Client: The target is a PqqD family protein from Eubacteriales.

Target sequence: MKYKIKEGFVVRTVAAQTVAVPVGKRTTELHGVITLNESGCILWKALEKGMDIEQLTALLVEQYEVEPDQAKKDVENFLESLREQKVLL

Starting binder: SKKKKKKKEEEDYINKLSVIMFGNNKLYKILLKLVKELAKNPDITPDEIRKAIRKEFKKRKLKGLSKLKIELIAEWAVAVVEEERKELAEEKQ

Modelled complex:
């Protein structure tokens, strides 16, 4: 199953922080911004293209010293956070 | 190319995502109204947008908002106005 972020977010850097800013229709759905650290930004950019959990897990395992089972849990938690904010298609 | 893997650290890895809300719904509606009015000026600059946001907070004497949150709201306003201009430019083509 592939996951993808809704249209209507622009990524900006603010005071050395990476933020996803809701624009257009998204301004009625999210009354704020989403901040992303380095690994969060990696996952966010991948989700702009659309990816499944295995692909997202591989991205984390490739760049960080993390076990695959832990990286999968971290991806699942990240996706659940996005789902709670209703930003996934 | 050889790229070393990074250690799992809170700053880069653990706390991947946070949501920063722009206050209550009343404040948010005020901010949206301001941004919509600013977007009507096709010549408004990013700096003018930022100044308008900061002026609105001073005018209303809002408390409890951190310096960082005000900066985020100002940059949110710039992004929203810029997206509105992009849509208008596309409609003219």
């Amino acid at each position: 199953m592939k996951y993808k972020i809704k249209e209507g977010f622009v990524v900006r850097t603010v005071a050395a922080q990476t933020v996803a800013v809701p624009v257009g229709k998204r301004t009625t759905e999210l009354h704020g911004v989403i901040t992303l650290n380095e690994s969060g930004c990696i996952l966010w950019k991948a989700l702009e293209k659309g990816m499944d959990i295995e692909q997202l897990t591989a991205l984390l395992v490739e760049q960080y010293e993390v076990e695959p089972d832990q990286a999968k849990k971290d991806v699942e938690n990240f996706l659940e956070s996005l789902r709670e904010q209703k930003v996934l298609l | 190319s050889k790229k070393k893997k990074k250690k799992k650290e809170e700053e880069d890895y653990i706390n991947k995502l946070s949501v920063i809300m722009f206050g209550n719904n009343k404040l948010y509606k005020i901010l949206l109204k301001l941004v919509k009015e600013l977007a009507k000026n096709p010549d408004i600059t990013p700096d003018e947008i930022r100044k308008a946001i900061r002026k609105e907070f001073k005018k209303r004497k809002l408390k409890g908002l951190s310096k960082l949150k005000i900066e985020l709201i100002a940059e949110w306003a710039v992004a929203v106005v810029e997206e509105e201009r992009k849509e208008l430019a596309e409609e003219k083509q």

Consultant: All structures and binding effects here are computed predictions, not measurements.

Client: The first round changes the binder by Ser18Lys + Trp76Arg. What happens?

Consultant: Predicted binding is reduced. Binder position 18 keeps its backbone hydrogen bonds to target Thr35. Arg76 gains bonds to the target backbone but gives up tryptophan's contact with target Val33, possibly a poor trade on a nonpolar surface. The starting design remains the parent, the best so far, on which each round builds.

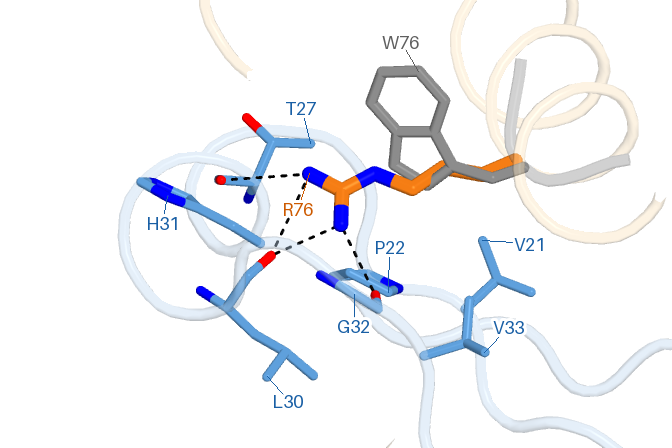
Trp76Arg near target Val21, Thr27 and Val33, with the old side chain gray, the new one orange and target residues blue. Each close-up shows one of several predicted models, with close polar atoms joined by dashes; the text follows the consensus of the predictions, so the two can differ.

Client: What about Glu71Asp + Glu75Phe?

Consultant: The pair is predicted to be neutral, so the parent stays. Phe75 reaches beyond target Val14 to Arg12, Val19 and Val21, while Asp71 makes no lasting contact. The binder's strand loses contacts with target Thr35, perhaps cancelling the gain.

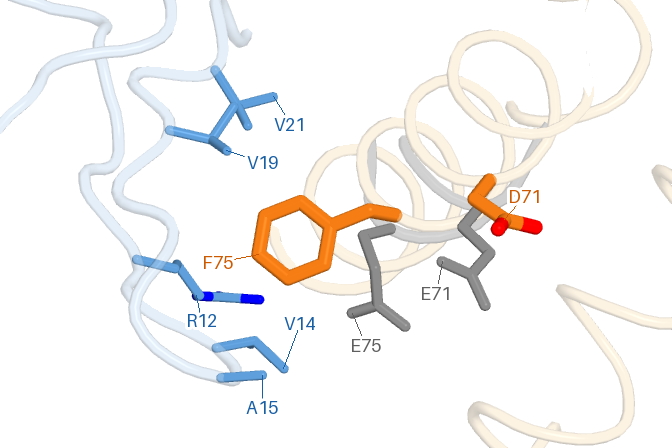
Glu71Asp + Glu75Phe beside target Arg12, Val14, Val19 and Val21.

Client: And Lys6His + Lys16Arg + Tyr28Phe + Val78Ile?

Consultant: They are predicted to weaken binding. His6 loses a salt bridge to target Glu38, and Phe28 lacks the hydroxyl that bonds to target Thr27. Arg16 pairs with target Asp74 but leaves Leu43 and Leu60. Any of these could contribute.

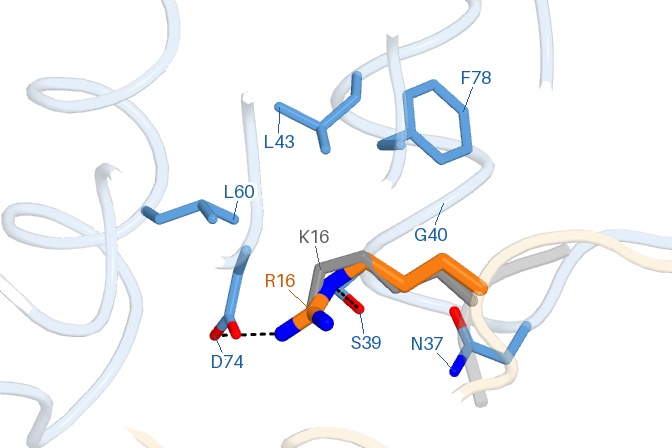
Lys16Arg among target Leu43, Leu60, Asp74 and Phe78.

Client: How does Leu17Phe + Val80Phe fare?

Consultant: It is predicted to bind worse. Binder Leu17 nestles among target Ile34, Leu36, Phe78 and Leu82. Phenylalanine exchanges Leu36 for the target's polar Ser81 and Gln85, suggesting a poorer fit, though Phe80 also settles against target Thr27.

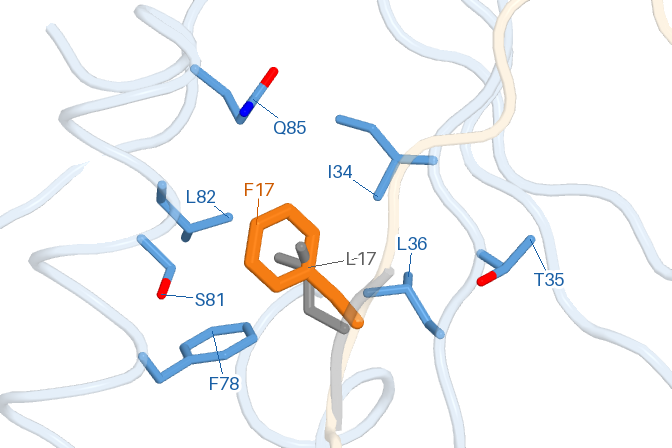
Leu17Phe with target Ile34, Leu36, Phe78 and Leu82.

Client: What comes of Glu11Gln + Ile20Tyr + Phe22Ser + Tyr28Asn?

Consultant: That set is predicted to be severely damaging. No reliable bound arrangement emerges, so the new contacts are unknown. In the parent, Ile20, Phe22 and Tyr28 cover target Thr27, His31, Val33 and Thr35, and removing two aromatic rings may undermine that patch.

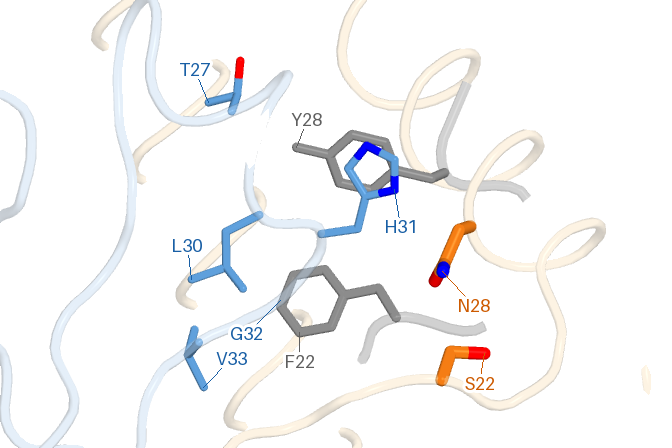
Phe22Ser + Tyr28Asn near target Thr27, His31 and Val33.

Client: And Ala79Val + Glu83His, in the binder's fourth helix?

Consultant: Predicted binding is improved, and this becomes the parent. Alanine touches only target Val21, whereas the larger Val79 also reaches Val10 and Arg12, plausibly filling spare room. His83 retains the contact with target Val23, and binder Glu82 loses its salt bridge to Arg12. Neither substitution can be credited alone.

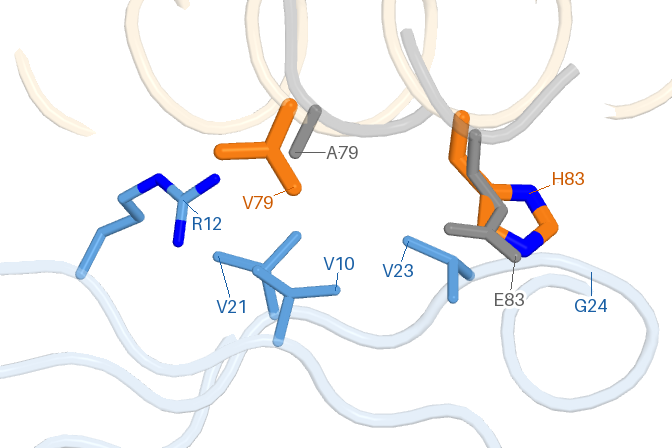
Ala79Val + Glu83His beside target Val10, Arg12, Val21 and Val23.

Client: What does Ser18Pro + Leu32Pro do?

Consultant: It is predicted to be strongly deleterious. Pro18 preserves the backbone bonds to target Thr35, but Pro32 loses leucine's contact with target Thr27. Proline restricts the backbone and has no amide hydrogen, so it may strain the binder's strand or second helix.

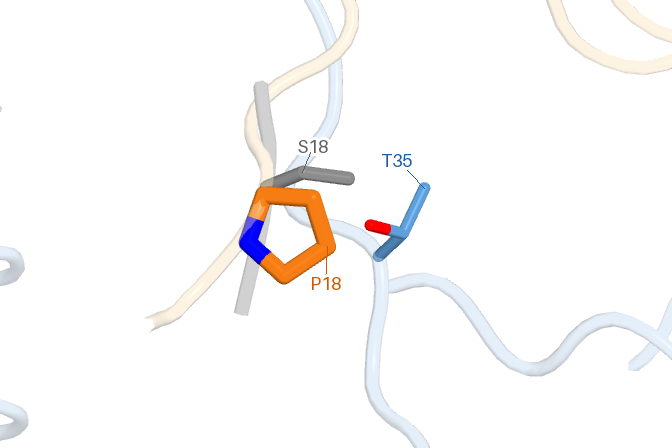
Ser18Pro next to target Thr35.

Client: How about Lys5Pro + Trp76Arg?

Consultant: Predicted binding is greatly reduced. Arg76 again swaps target Val33 for backbone hydrogen bonds. Pro5 loses a bond to target Val61, and neighboring Lys6 loses its salt bridge to target Glu38, so both regions may contribute.

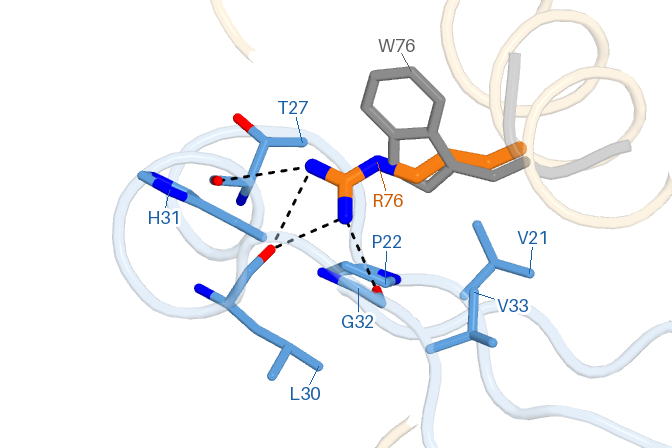
Trp76Arg with target Val21, His31 and Val33.

Client: And Leu17Gln + Leu72Met?

Consultant: This round is predicted to be damaging. Gln17 bonds to target Ser81 but abandons Ile34, Leu36 and Leu82, as might be expected of a polar amide in a greasy pocket. Closer contact between Met72 and the target's Gln17 and Val19 apparently cannot compensate.

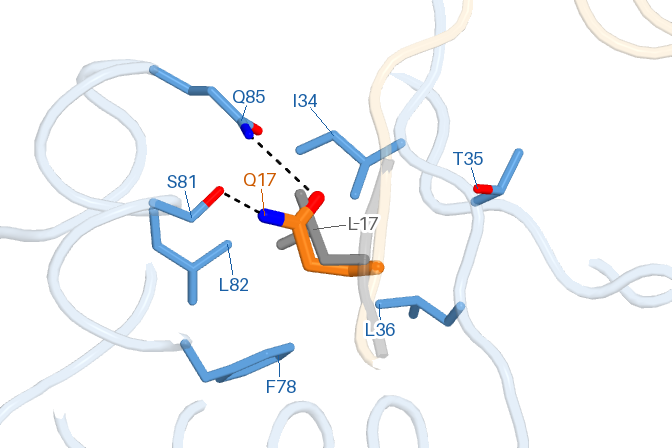
Leu17Gln among target Ile34, Leu36, Ser81 and Leu82.

Client: What happens with Lys16Arg + Trp76Leu?

Consultant: The design is predicted to bind much worse. Arg16 again trades target Leu43 and Leu60 for a salt bridge with Asp74. The smaller Leu76 keeps target Val33 and gains Val14 but loses Val21. Both may fit their nonpolar surfaces less well.

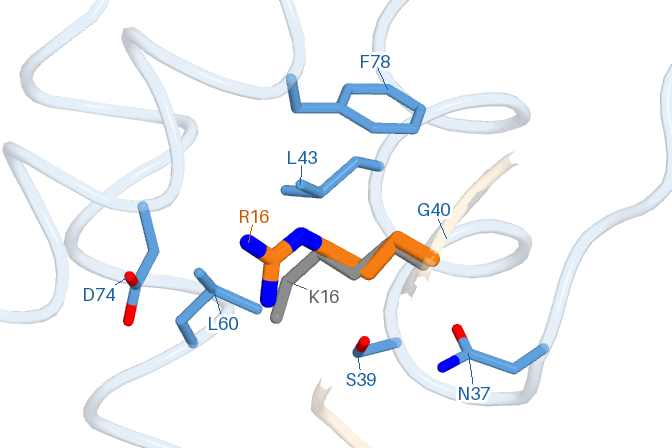
Lys16Arg near target Leu43, Leu60 and Asp74.

Client: And Val19Ile + Val80Phe?

Consultant: Together they are predicted to weaken binding. Ile19 adds target Ile34 and Phe80 meets target Thr27, but binder Leu17 and Tyr28 lose their respective packing against those residues. The larger side chains may be displacing useful neighbors.

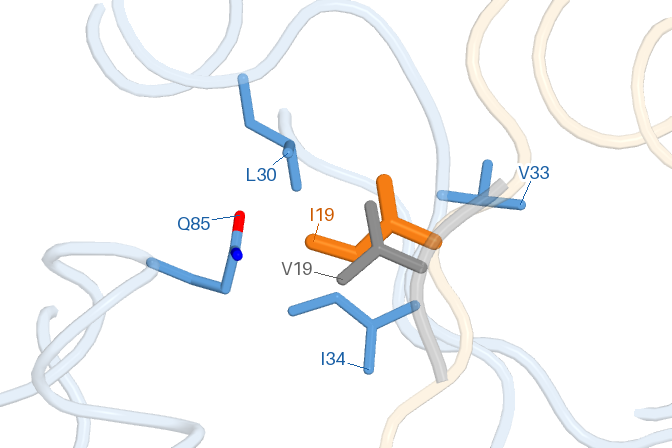
Val19Ile beside target Ile34 and Gln85.

Client: What of Ile14Phe + Ser18Lys + Leu72Phe + Lys92Ala?

Consultant: The combination is predicted to be advantageous and becomes the parent. Where Leu72 only grazes the target, Phe72 lies against its Val14, Val19 and Thr35. Phe14 loses a backbone bond to target Asn37, Lys18 maintains the strand pairing, and Ala92 makes no lasting contact. The ring at 72 is a plausible cause, though it is not isolated.

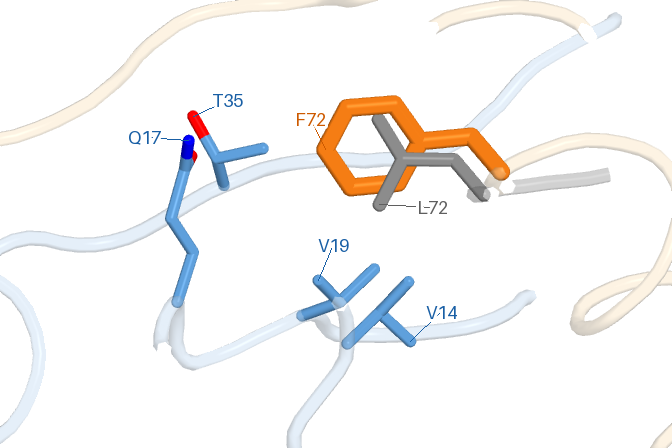
Leu72Phe with target Val14, Gln17, Val19 and Thr35.

Client: How does Tyr28Asp + Leu68Met compare?

Consultant: It is predicted to be highly damaging. Tyr28 bonds to the backbone of target Thr27 and Leu30, while the short, charged Asp28 reaches only target His31. Met68, like leucine, just brushes target Ala15, making position 28 the likelier cause.

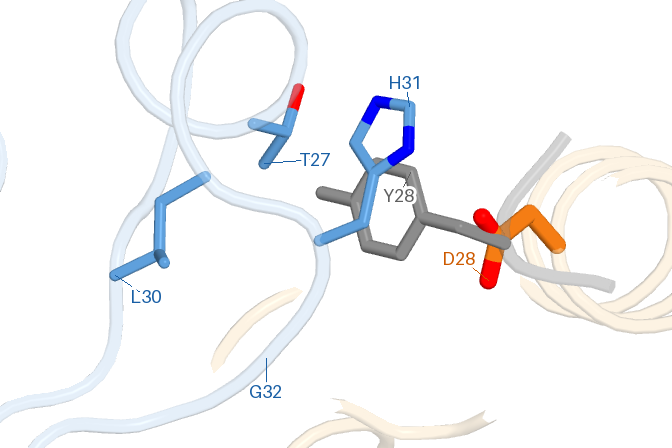
Tyr28Asp near target Thr27, Leu30 and His31.

Client: And Glu11Gln + Glu82Tyr?

Consultant: Predicted binding is reduced. Neither position has much target contact before or after, so direct contacts do not explain it. Binder Asp12 does lose its backbone bonds to target Ser39, which could reflect an indirect shift.

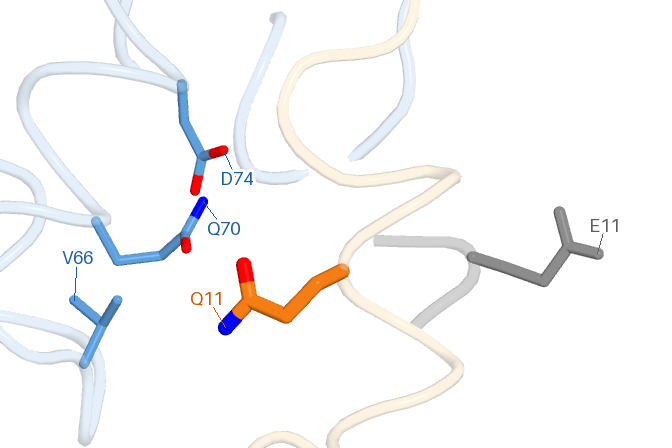
Glu11Gln near target Val66, Gln70 and Asp74, with the old binder laid onto the new pose.

Client: What about Lys4Arg + Lys5Glu + Tyr28Asn + Glu71Tyr?

Consultant: These are predicted to be deleterious. Asn28, like aspartate, holds only target His31. Tyr71 rests on target Val14 and Ala15, but binder Phe72 loses Val14. Those losses may matter more than positions 4 and 5, which scarcely engage the target in this parent.

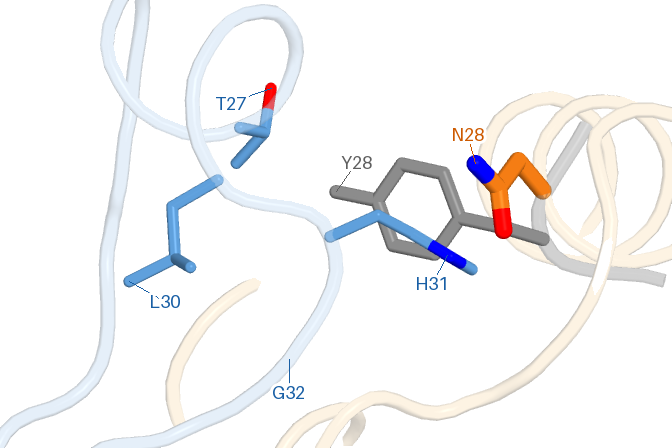
Tyr28Asn beside target Thr27, Leu30 and His31.

Client: And Asn15Ile + Lys16Asn?

Consultant: That design is predicted to bind worse. Asn16 keeps the backbone pairing with target Asn37 but lacks lysine's reach to Leu43, Leu60 and Phe78. Ile15 picks up target Leu43, Asp74 and Phe78, apparently an incomplete replacement.

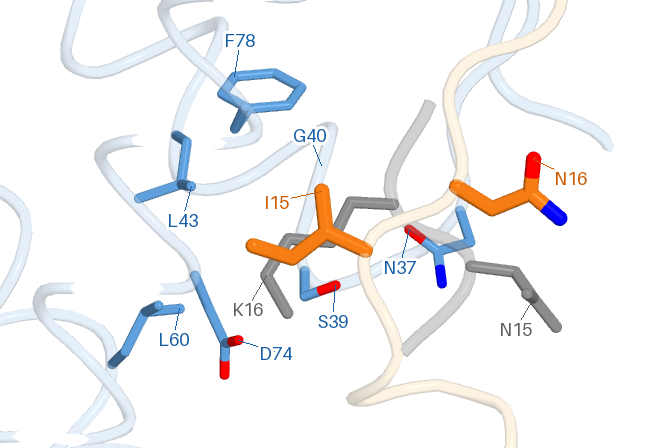
Asn15Ile + Lys16Asn among target Asn37, Leu43, Leu60 and Phe78.

Client: What does Lys4Glu + Leu17Ile give?

Consultant: It is predicted to weaken binding. Position 4 still has no stable contact. Ile17, branching closer to the backbone, loses target Leu36 and gains Gln85, while binder Asn15 and Lys16 lose bonds to target Asn37. Shape seems to matter as well as hydrophobicity.

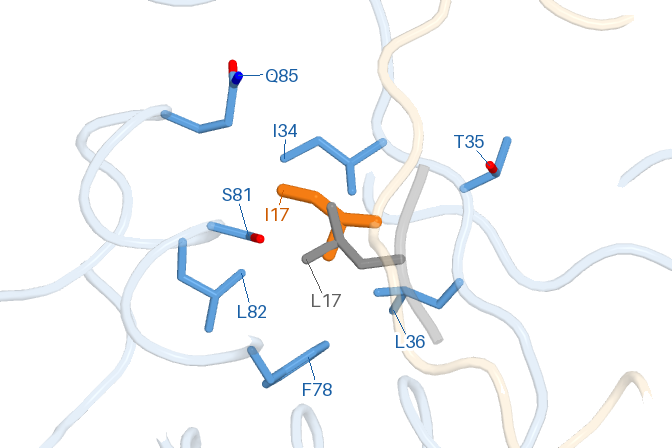
Leu17Ile with target Ile34, Leu36, Phe78 and Gln85.

Client: Which design comes out best overall?

Consultant: The parent carrying Ala79Val + Glu83His and Ile14Phe + Ser18Lys + Leu72Phe + Lys92Ala. It is predicted to bind better than the start, with a confidently modelled interface.

Final binder: SKKKKKKKEEEDYFNKLKVIMFGNNKLYKILLKLVKELAKNPDITPDEIRKAIRKEFKKRKLKGLSKLKIEFIAEWAVVVVEHERKELAEEAQ

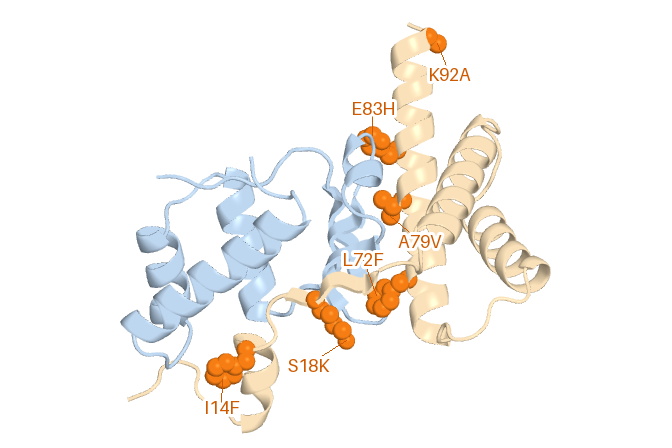
The final complex, with the target pale blue, the binder pale orange and side chains that differ from the start as orange spheres.

Client: So what does this target want from a binder?

Consultant: The predictions favor backbone pairing of binder residues 16 to 22 with target His31 to Asn37, supported by closely fitting side chains. They prefer lysine at 16, stretching to target Leu43 and Leu60; leucine at 17, reaching target Leu36; and tyrosine at 28, offering both a ring and a hydroxyl to target Thr27. On the fourth helix, they favor nonpolar Phe72, Trp76 and Val79 over the target's valine-rich strands.

They disfavor replacing Lys16, Leu17, Tyr28 or Trp76, putting prolines into the strand and second helix, and placing phenylalanine at 80. Trading nonpolar packing for a new hydrogen bond or salt bridge repeatedly accompanies weaker predicted binding. Since every round combines substitutions, each single-position preference remains an inference.